Changing an antibody Fv against a winged helix-turn-helix protein

The target is a winged helix-turn-helix domain-containing protein from Thermoplasmata.

Target sequence: MDVSRMFGESAGKVWNYLMERGPSSERKLRRKTKLEEREFFGAVGWLAREDKIAKERNIYMIGKTNLTWEIGSRAGKVWKALSIWGELSEDELSNLLDMERREVLSALGWLAREDKVEFVNNRWRLKEIIE

Starting Fv, numbered sequentially along VH and along VL: VH: QVQLQESGPGLVKPSQTLSLTCSFSGFSLSTTGLYIGWIRQPSGKGLEWLAYISLRDRKYYNPSLKSRLTISKDTSKNQVSLKITSVTAADTAVYFCARVDFGVFDYWGQGTLVTVSS VL: DIQMTQSTSSLSASVGDRVTITCRASQRIGNGLAWYQQKPGKAVKLLIYYASILQSGVPSRFSGSGSGTDYTLTISSLQQEDFATYFCQQLLIFQTTFGQGTKLEIK

Modelled complex:
């Protein structure tokens, strides 16, 4: 599965809903977009990397992101873990980094927006950089 | 400066429970991604990992000892505790605690000797 | 369960020698390996992490190399303070294990 396509499409669904209906709770967004956990939290990380989504408490809205510190710093740790061990599952990342699965998923969405990760056989790894 | 120090009973009788405390300073478990780990070393032997604990109370135990180990923490006091039940002479060792960052034990305590003897 | 083997339990060398200590993993561990130094009565000291990265404050005569299953710690010019026991550790999540140790002694 092309992760950038999966998260980018999910990000579009979340974005369109927020643009049409305004600020919305996590629960409402997931129900109305029909996104599963991976897709939704990956989409949040993707949109945060694009500077297009903000969150206050449990309410998401269109706007310049306030999630860079939260999701961006977690993305750096996920990147480091993948650089050390090669490839890891979501559960391995969650345990190694002491993160909830949703936090790992948003970090992966951020990295996917940067075109840095791929998903093969339920495991995540860094895309090779050609020098 | 990161520091860790172990404290324990020194001597424990067979079949009793060994209780150890790790006090640390220069960092907090509220810093993301850190664990505290326990390692032991019997005299003249190698190092054996025992357990990890994180801020969010994730706990991992050496499978060969899991049924006898309990790790816990008091984050407000910067302390981690380890209990080993039903001790025997095989549990005589120097016990270390260490900070764990991405699996690496980057700072260690000096160790505390525990002898299991009647 | 990943076994770490240090095939040499004791090694004799003289000050100024180049020394290599080896460690083998029973399966691939990538860069998930660290090296430690232990002297009697002293805290254990991290030397090398992620196979080849030197810990802050560790002299540059220490280096680590290897990947996959075979790893080495090298001391380029042995000093008096380097006589100690050296352990490797595999860093795999949930199941970390140590090598048996290699004691470096004065020849």
């Amino acid at each position: 599965m092309d992760v950038s396509r999966m998260f980018g499409e999910s990000a579009g669904k979340v974005w369109n809903y927020l643009m049409e209906r305004g600020p919305s709770s996590e629960r409402k967004l997931r129900r109305k977009t029909k996104l599963e956990e991976r897709e939704f939290f990956g989409a949040v990380g993707w949109l945060a990397r694009e500077d297009k989504i903000a969150k206050e408490r449990n309410i998401y809205m269109i706007g310049k992101t306030n999630l860079t510190w939260e999701i961006g710093s977690r993305a750096g740790k996920v990147w480091k873990a993948l650089s050390i061990w090669g490839e890891l599952s979501e559960d391995e990342l969650s345990n190694l980094l002491d993160m909830e699965r949703r936090e790992v998923l948003s970090a992966l969405g951020w990295l996917a927006r940067e075109d840095k990760v791929e998903f093969v056989n339920n495991r995540w790894r860094l895309k090779e950089i050609i020098e | 400066q990161v520091q860790l120090q172990e404290s324990g009973p020194g001597l424990v009788k067979p079949s009793q429970t060994l209780s150890l405390t790790c006090s640390f300073s220069g960092f907090s478990l509220s810093t993301t991604g850190l664990y505290i780990g326990w390692i032991r070393q019997p005299s003249g032997k190698g190092l054996e990992w025992l357990a990890y604990i994180s801020l969010r109370d994730r706990k991992y135990y050496n499978p060969s000892l899991k049924s006898r180990l309990t790790i816990s923490k008091d984050t407000s006091k910067n302390q981690v505790s380890l209990k080993i039940t039903s001790v025997t002479a095989a549990d005589t060792a120097v016990y270390f605690c260490a900070r764990v960052d991405f699996g690496v034990f980057d700072y260690w305590g000096q160790g505390t000797l525990v002898t299991v003897s009647s | 369960d990943i076994q770490m083997t240090q095939s040499t339990s004791s090694l004799s060398a003289s000050v100024g020698d180049r020394v290599t200590i080896t460690c083998r993993a029973s399966q691939r561990i990538g860069n998930g390996l660290a090296w430690y130094q232990q002297k009697p009565g002293k805290a254990v000291k991290l030397l090398i992490y992620y196979a080849s990265i030197l810990q802050s404050g560790v002299p540059s005569r220490f280096s680590g190399s290897g990947s996959g299953t075979d790893y080495t710690l090298t001391i380029s010019s042995l000093q008096q303070e380097d006589f100690a026991t050296y352990f490797c550790q595999q860093l795999l999540i949930f199941q970390t294990t140590f090598g048996q140790g290699t004691k470096l002694e004065i020849k």

Every structure and binding outcome here is a computed prediction, and nothing has been measured.

Does VL p.Gly32Leu increase predicted binding, decrease it, or leave it unchanged? It increases it. Glycine at this CDR-L1 position only grazes the target's Ile84 and Trp85, whereas leucine rests against both, and the backbone of VL Leu91 gains a hydrogen bond to that tryptophan. The added side chain probably covers a hydrophobic patch that glycine leaves open. This change is carried forward.

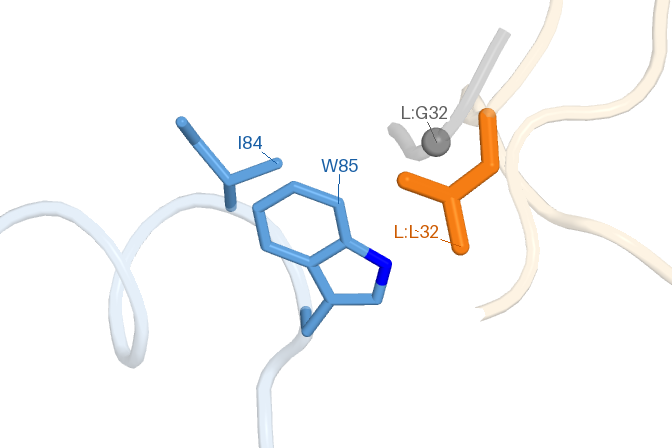
VL p.Gly32Leu is shown with the old residue in gray, the new in orange, and target Ile84 and Trp85 in blue. The close-ups each come from a single predicted structure, whose polar contacts are dashed; some don't hold up in repeat predictions, and the text doesn't count them.

After VH p.Tyr60Arg, is the Fv expected to bind more or less avidly? Apparently neither, so tyrosine stays. In CDR-H2, it lies against target Asn95 and hydrogen bonds to it, while arginine makes only glancing contact. The contacts do not explain why that loss costs so little.

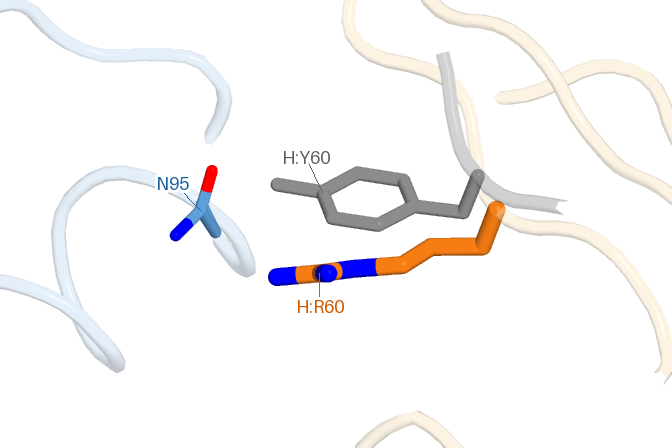
VH p.Tyr60Arg is shown beside target Asn95.

What happens to predicted affinity with VH p.Tyr35Gln? It holds steady, and the mutant is set aside. The CDR-H1 tyrosine hydrogen bonds to the backbone of target Asn95, while glutamine merely brushes target Leu96. That bond seems dispensable here.

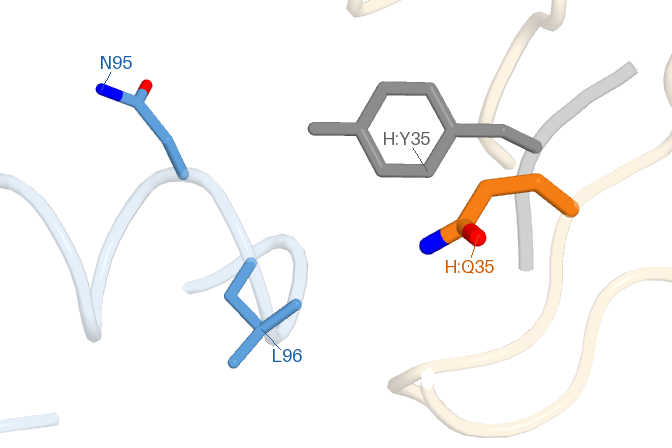
VH p.Tyr35Gln is shown with target Asn95 and Leu96.

Would you class modelled binding after VH p.Leu55Ile as increased, decreased or unchanged? Essentially unchanged, so leucine remains. Both isomers sit in CDR-H2 at the fringe of target Asp98, where rearranging a hydrocarbon side chain presumably matters little.

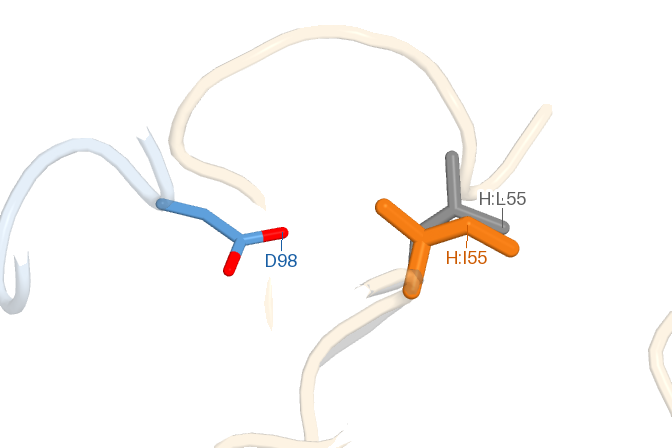
VH p.Leu55Ile is shown next to target Asp98.

With VH p.Gly33Phe/p.Ser54Lys/p.Arg56Met, does the modelled Fv bind more or less avidly? Far less avidly, it seems, and the mutant is dropped. Beforehand, VH Gly33 makes a backbone-to-backbone hydrogen bond with target Leu97, VH Ser54 and Arg56 hydrogen bond to target Asp98, and the arginine forms a salt bridge with target Glu103. The mutant cannot be placed reliably on the target. Added bulk and lost polar groups may disrupt this network, but no single change can be blamed.

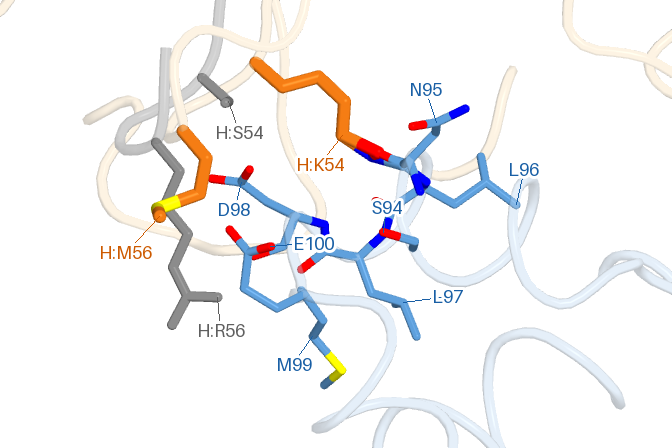
VH p.Ser54Lys/p.Arg56Met is shown along the target stretch from Ser94 to Glu100.

What does VH p.Gly33Ala/p.Arg56His/p.Gly103Ala do to computed affinity? Affinity stays about level, and none of the changes is kept. VH Ala33 loses the backbone bond to target Leu97. VH His56 still hydrogen bonds to target Asp98, giving up the salt bridge to target Glu103 but also the like-charge encounter with target Arg74. In CDR-H3, VH Ala103 meets target Trp85 more fully than glycine does. Gains and losses may cancel.

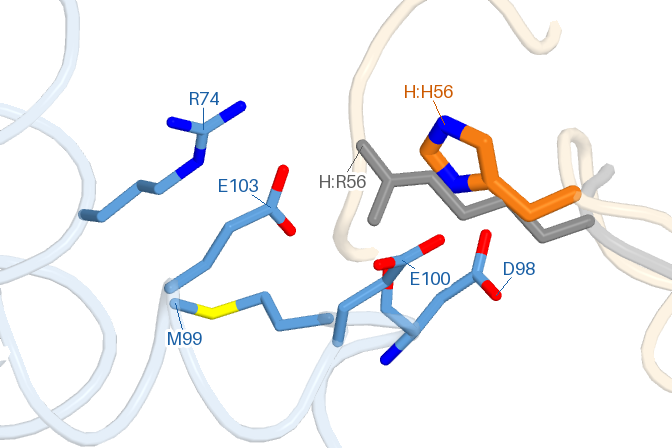
VH p.Arg56His is shown among target residues including Arg74, Asp98 and Glu103.

Is predicted binding increased, decreased or unchanged by VH p.Tyr60Phe? Increased, making this the best design so far. The ring still lies against target Asn95, though the hydrogen bond goes with the hydroxyl. Nearby, VH Arg58 trades a hydrogen bond to target Ser94 for close packing. Perhaps the hydroxyl's bond does not repay the cost of shedding its water.

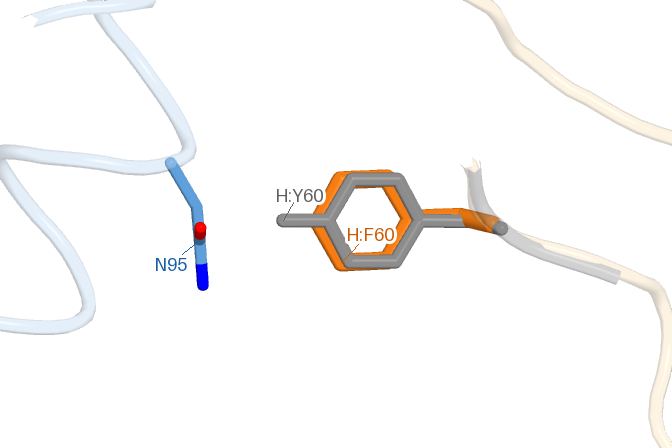
VH p.Tyr60Phe is shown with target Asn95.

Should we expect tighter or looser binding from VH p.Tyr35Gln/p.Leu55Gly/p.Gly103Met? Apparently neither, and the mutant is not retained. VH Met103 reaches target Trp85 and Leu96, while VH Gln35 again forfeits the bond to the backbone of target Asn95, possibly offsetting that gain. VH Gly55 preserves the hydrogen bond that leucine now makes to target Asp98, since it comes from the binder's backbone.

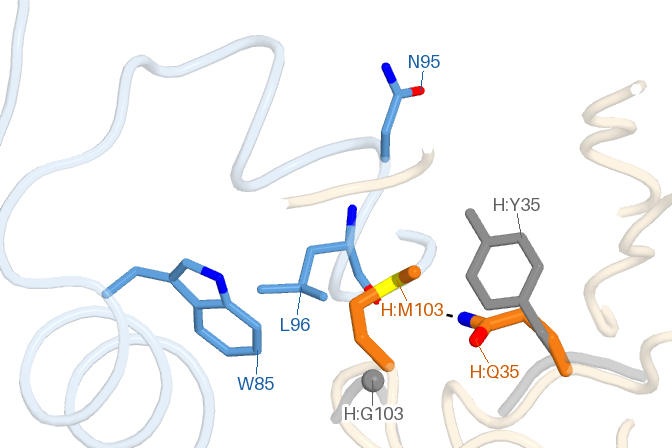
VH p.Tyr35Gln/p.Gly103Met is shown with target Trp85, Asn95 and Leu96.

How does predicted affinity respond to VH p.Tyr35His together with VL p.Ile93Thr/p.Phe94Leu? It falls, so these changes are discarded. In CDR-L3, VL Ile93 and Phe94 both press against target Glu92 and Leu96, and the ring also covers target Asn95. Threonine finds no lasting contact, leucine keeps only the asparagine, and VH His35 loses tyrosine's hydrogen bond. Reduced hydrophobic cover is a plausible cause, though the changes are not separated.

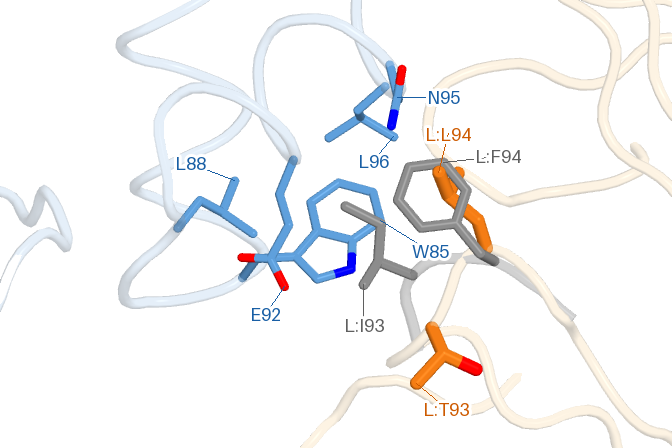
VL p.Ile93Thr/p.Phe94Leu is shown with target residues including Glu92, Asn95 and Leu96.

Does VH p.Tyr35Phe/p.Leu55Glu/p.Phe60Pro raise computed binding, lower it, or leave it alone? It lowers it, and the best design so far stands. VH Phe35 lacks the hydroxyl that bonds to target Asn95, VH Pro60 loses contact with that residue, and VH Arg58 returns from packing against target Ser94 to hydrogen bonding with it. VH Glu55 keeps its backbone bond to target Asp98 but brings a like charge nearby. Any of these could contribute, as could backbone strain from proline.

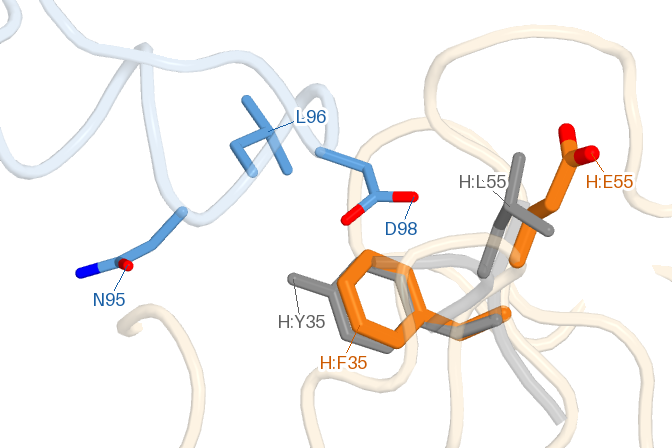
VH p.Tyr35Phe/p.Leu55Glu is shown with target Asn95, Leu96 and Asp98.

Given VH p.Phe102Met and VL p.Leu91Trp/p.Leu92Phe, is the Fv predicted to bind more or less avidly? Less avidly, and the mutant is left behind. VH Phe102 in CDR-H3 nestles among target Lys77, Lys80, Ala81, Trp85 and Leu97, whereas methionine settles only against target Leu96. VL Trp91 lies against target Trp85 and Leu96 but loses the backbone hydrogen bond, and VL Phe92 loses a faint touch on that same tryptophan. VH Leu55 also loses its bond to target Asp98, and VH Arg58 its packing against target Ser94. Removing the CDR-H3 ring is a likely contributor, though it is not tested alone.

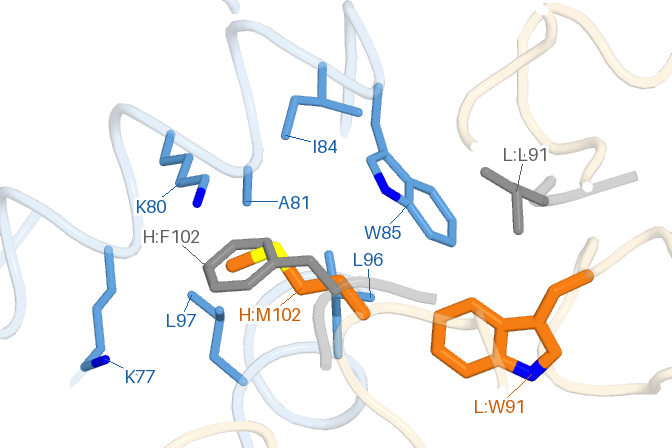
VH p.Phe102Met and VL p.Leu91Trp are shown with target residues including Lys77, Ala81, Trp85 and Leu96.

What happens to modelled affinity when VH p.Thr32Pro/p.Tyr35Gln/p.Leu55Gly is introduced? It rises, and all three changes are carried forward. In CDR-H1, VH Thr32 offers a backbone hydrogen bond to target Lys77, while proline instead fits against target Lys77, Leu97 and Met99. VH Gln35 bonds to the target backbone at Leu96, where tyrosine bonds at Asn95. VH Gly55 keeps its bond to target Asp98, although VH Gly33 loses its own to target Leu97. The glutamine and glycine bring no net gain in the earlier mutant with VH Met103, so proline may reseat the loop, but the credit belongs to the combination.

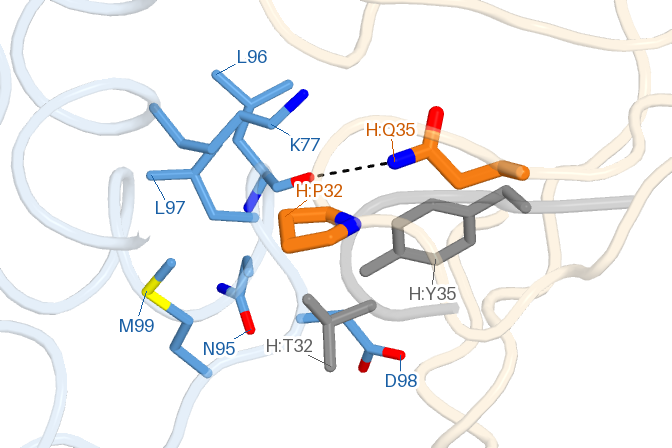
VH p.Thr32Pro/p.Tyr35Gln is shown with target residues including Lys77, Leu96, Leu97 and Met99.

Would you call predicted binding increased, decreased or unchanged after VH p.Gly55Arg/p.Phe102Leu with VL p.Leu91Phe? Greatly decreased, so nothing is kept. Beforehand, the backbones of VH Gly55 and VL Leu91 bond to target Asp98 and Trp85 respectively, and VH Phe102 lies between target Leu97 and the helical face from Lys77 to Trp85. No trustworthy arrangement emerges for the mutant. Loss of that ring is again a suspect, but so is added bulk at the other positions.

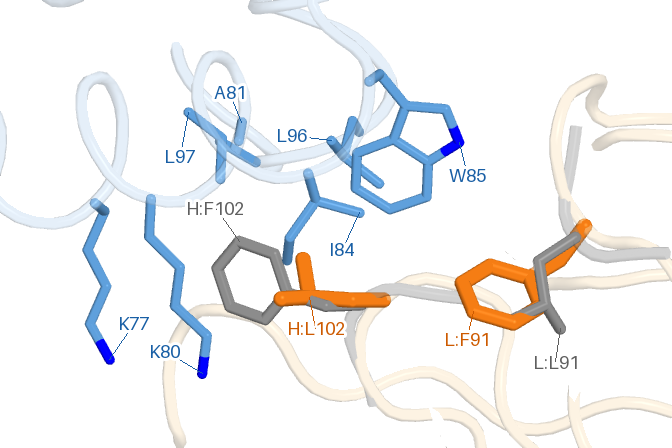
VH p.Phe102Leu and VL p.Leu91Phe are overlaid on the earlier design's pose, with target residues including Lys77, Ala81, Trp85 and Leu97.

After VL p.Phe94Asn, does the modelled Fv hold the target more or less avidly? Less avidly, it seems, and phenylalanine stays. Its ring covers target Asn95 and Leu96, while asparagine only hydrogen bonds to the former. Although VL Ile93 regains contact with target Glu92, a small polar group appears to be a poor substitute for a broad nonpolar surface.

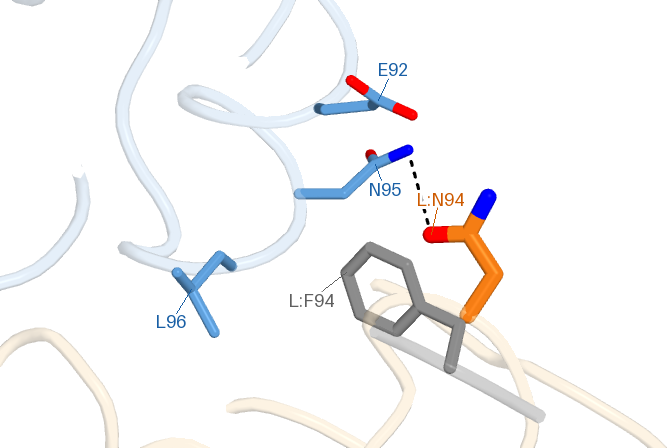
VL p.Phe94Asn is shown with target Glu92, Asn95 and Leu96.

Where does predicted affinity go with VL p.Asn31Ile? It holds steady, and the change is not adopted. The CDR-L1 asparagine has no consistent contact, and isoleucine just skims target Ile84. This position is probably too peripheral for a hydrophobic side chain to bury much surface.

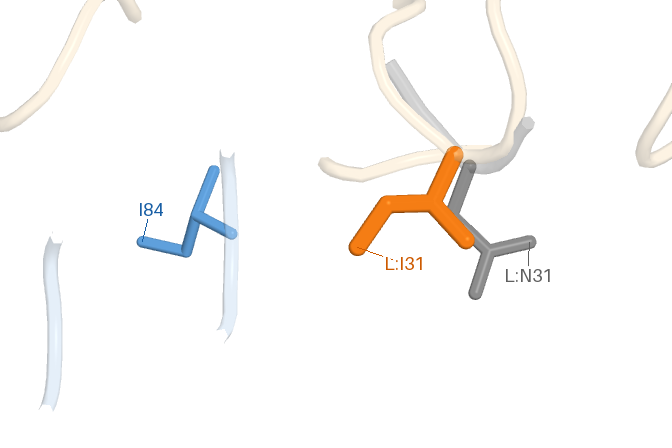
VL p.Asn31Ile is shown near target Ile84.

Does VL p.Leu92Lys leave computed binding stronger, weaker or the same? About the same, so leucine is retained. A faint contact with target Trp85 becomes a hydrogen bond from the lysine's backbone. Meanwhile, packing is lost between VH Arg58 and target Asn95, VH Phe102 and target Lys77, and VL Ile93 and target Trp85, which may cancel the benefit.

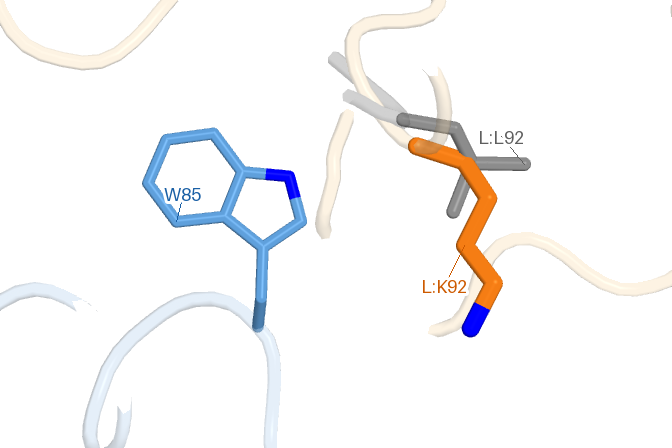
VL p.Leu92Lys is shown beside target Trp85.

With VL p.Leu32Phe, is the Fv expected to bind more or less avidly? Far less avidly, and the change is discarded. Leucine rests against target Ile84 and Trp85, but with phenylalanine the complex cannot be modelled with confidence. Since leucine outperforms both glycine and phenylalanine, the space probably rewards filling yet cannot accommodate a rigid ring.

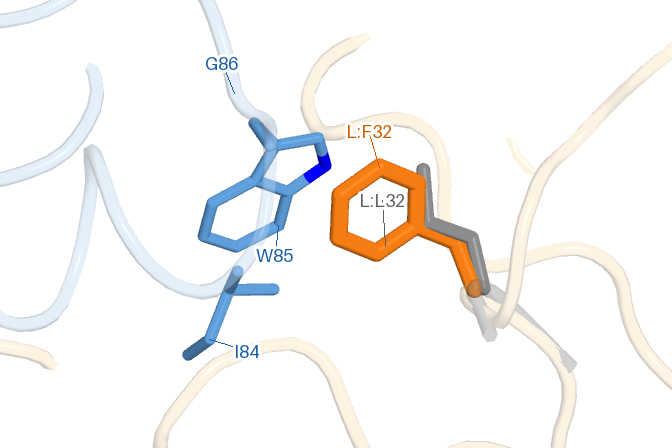
VL p.Leu32Phe is shown with target Ile84, Trp85 and Gly86.

The best design overall carries VH p.Thr32Pro/p.Tyr35Gln/p.Leu55Gly/p.Tyr60Phe and VL p.Gly32Leu. It is predicted to bind far better than the starting Fv, with a confidently modelled interface.

Final sequences: VH: QVQLQESGPGLVKPSQTLSLTCSFSGFSLSTPGLQIGWIRQPSGKGLEWLAYISGRDRKFYNPSLKSRLTISKDTSKNQVSLKITSVTAADTAVYFCARVDFGVFDYWGQGTLVTVSS VL: DIQMTQSTSSLSASVGDRVTITCRASQRIGNLLAWYQQKPGKAVKLLIYYASILQSGVPSRFSGSGSGTDYTLTISSLQQEDFATYFCQQLLIFQTTFGQGTKLEIK

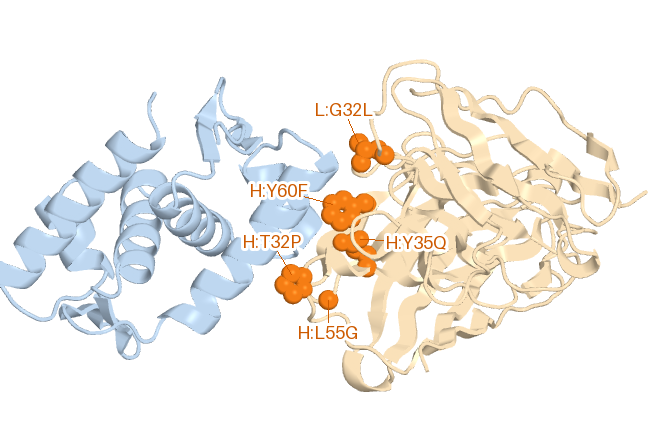
The final complex is shown with the target in pale blue, the Fv in pale orange, and side chains that differ from the start as orange spheres.

So what does this target want from a binder? Along its helix from Lys77 to Trp85, the predictions favor well-fitted hydrophobic side chains: the ring of VH Phe102 and the medium-sized VL Leu32, alongside VL Tyr50, VL Ile93 and a backbone hydrogen bond from VL Leu91. Around target Asn95 and Leu96, they favor the nonpolar rings of VH Phe60 and VL Phe94. They also favor VH Pro32, Gln35 and Gly55 as a set, supplying compact packing and hydrogen bonds.

Around target Asp98, the favored design is polar, with the small hydroxyl of VH Ser54 and with VH Arg56 and Arg58 forming salt bridges to target Glu103 and Asp98 respectively, although VH His56 is tolerated in one combination. The predictions argue against phenylalanine at VL position 32 and asparagine at VL position 94. More tentatively, because those changes come in groups, they discourage replacing VH Phe102, trimming the hydrophobic residues of CDR-L3, or crowding the network around target Asp98.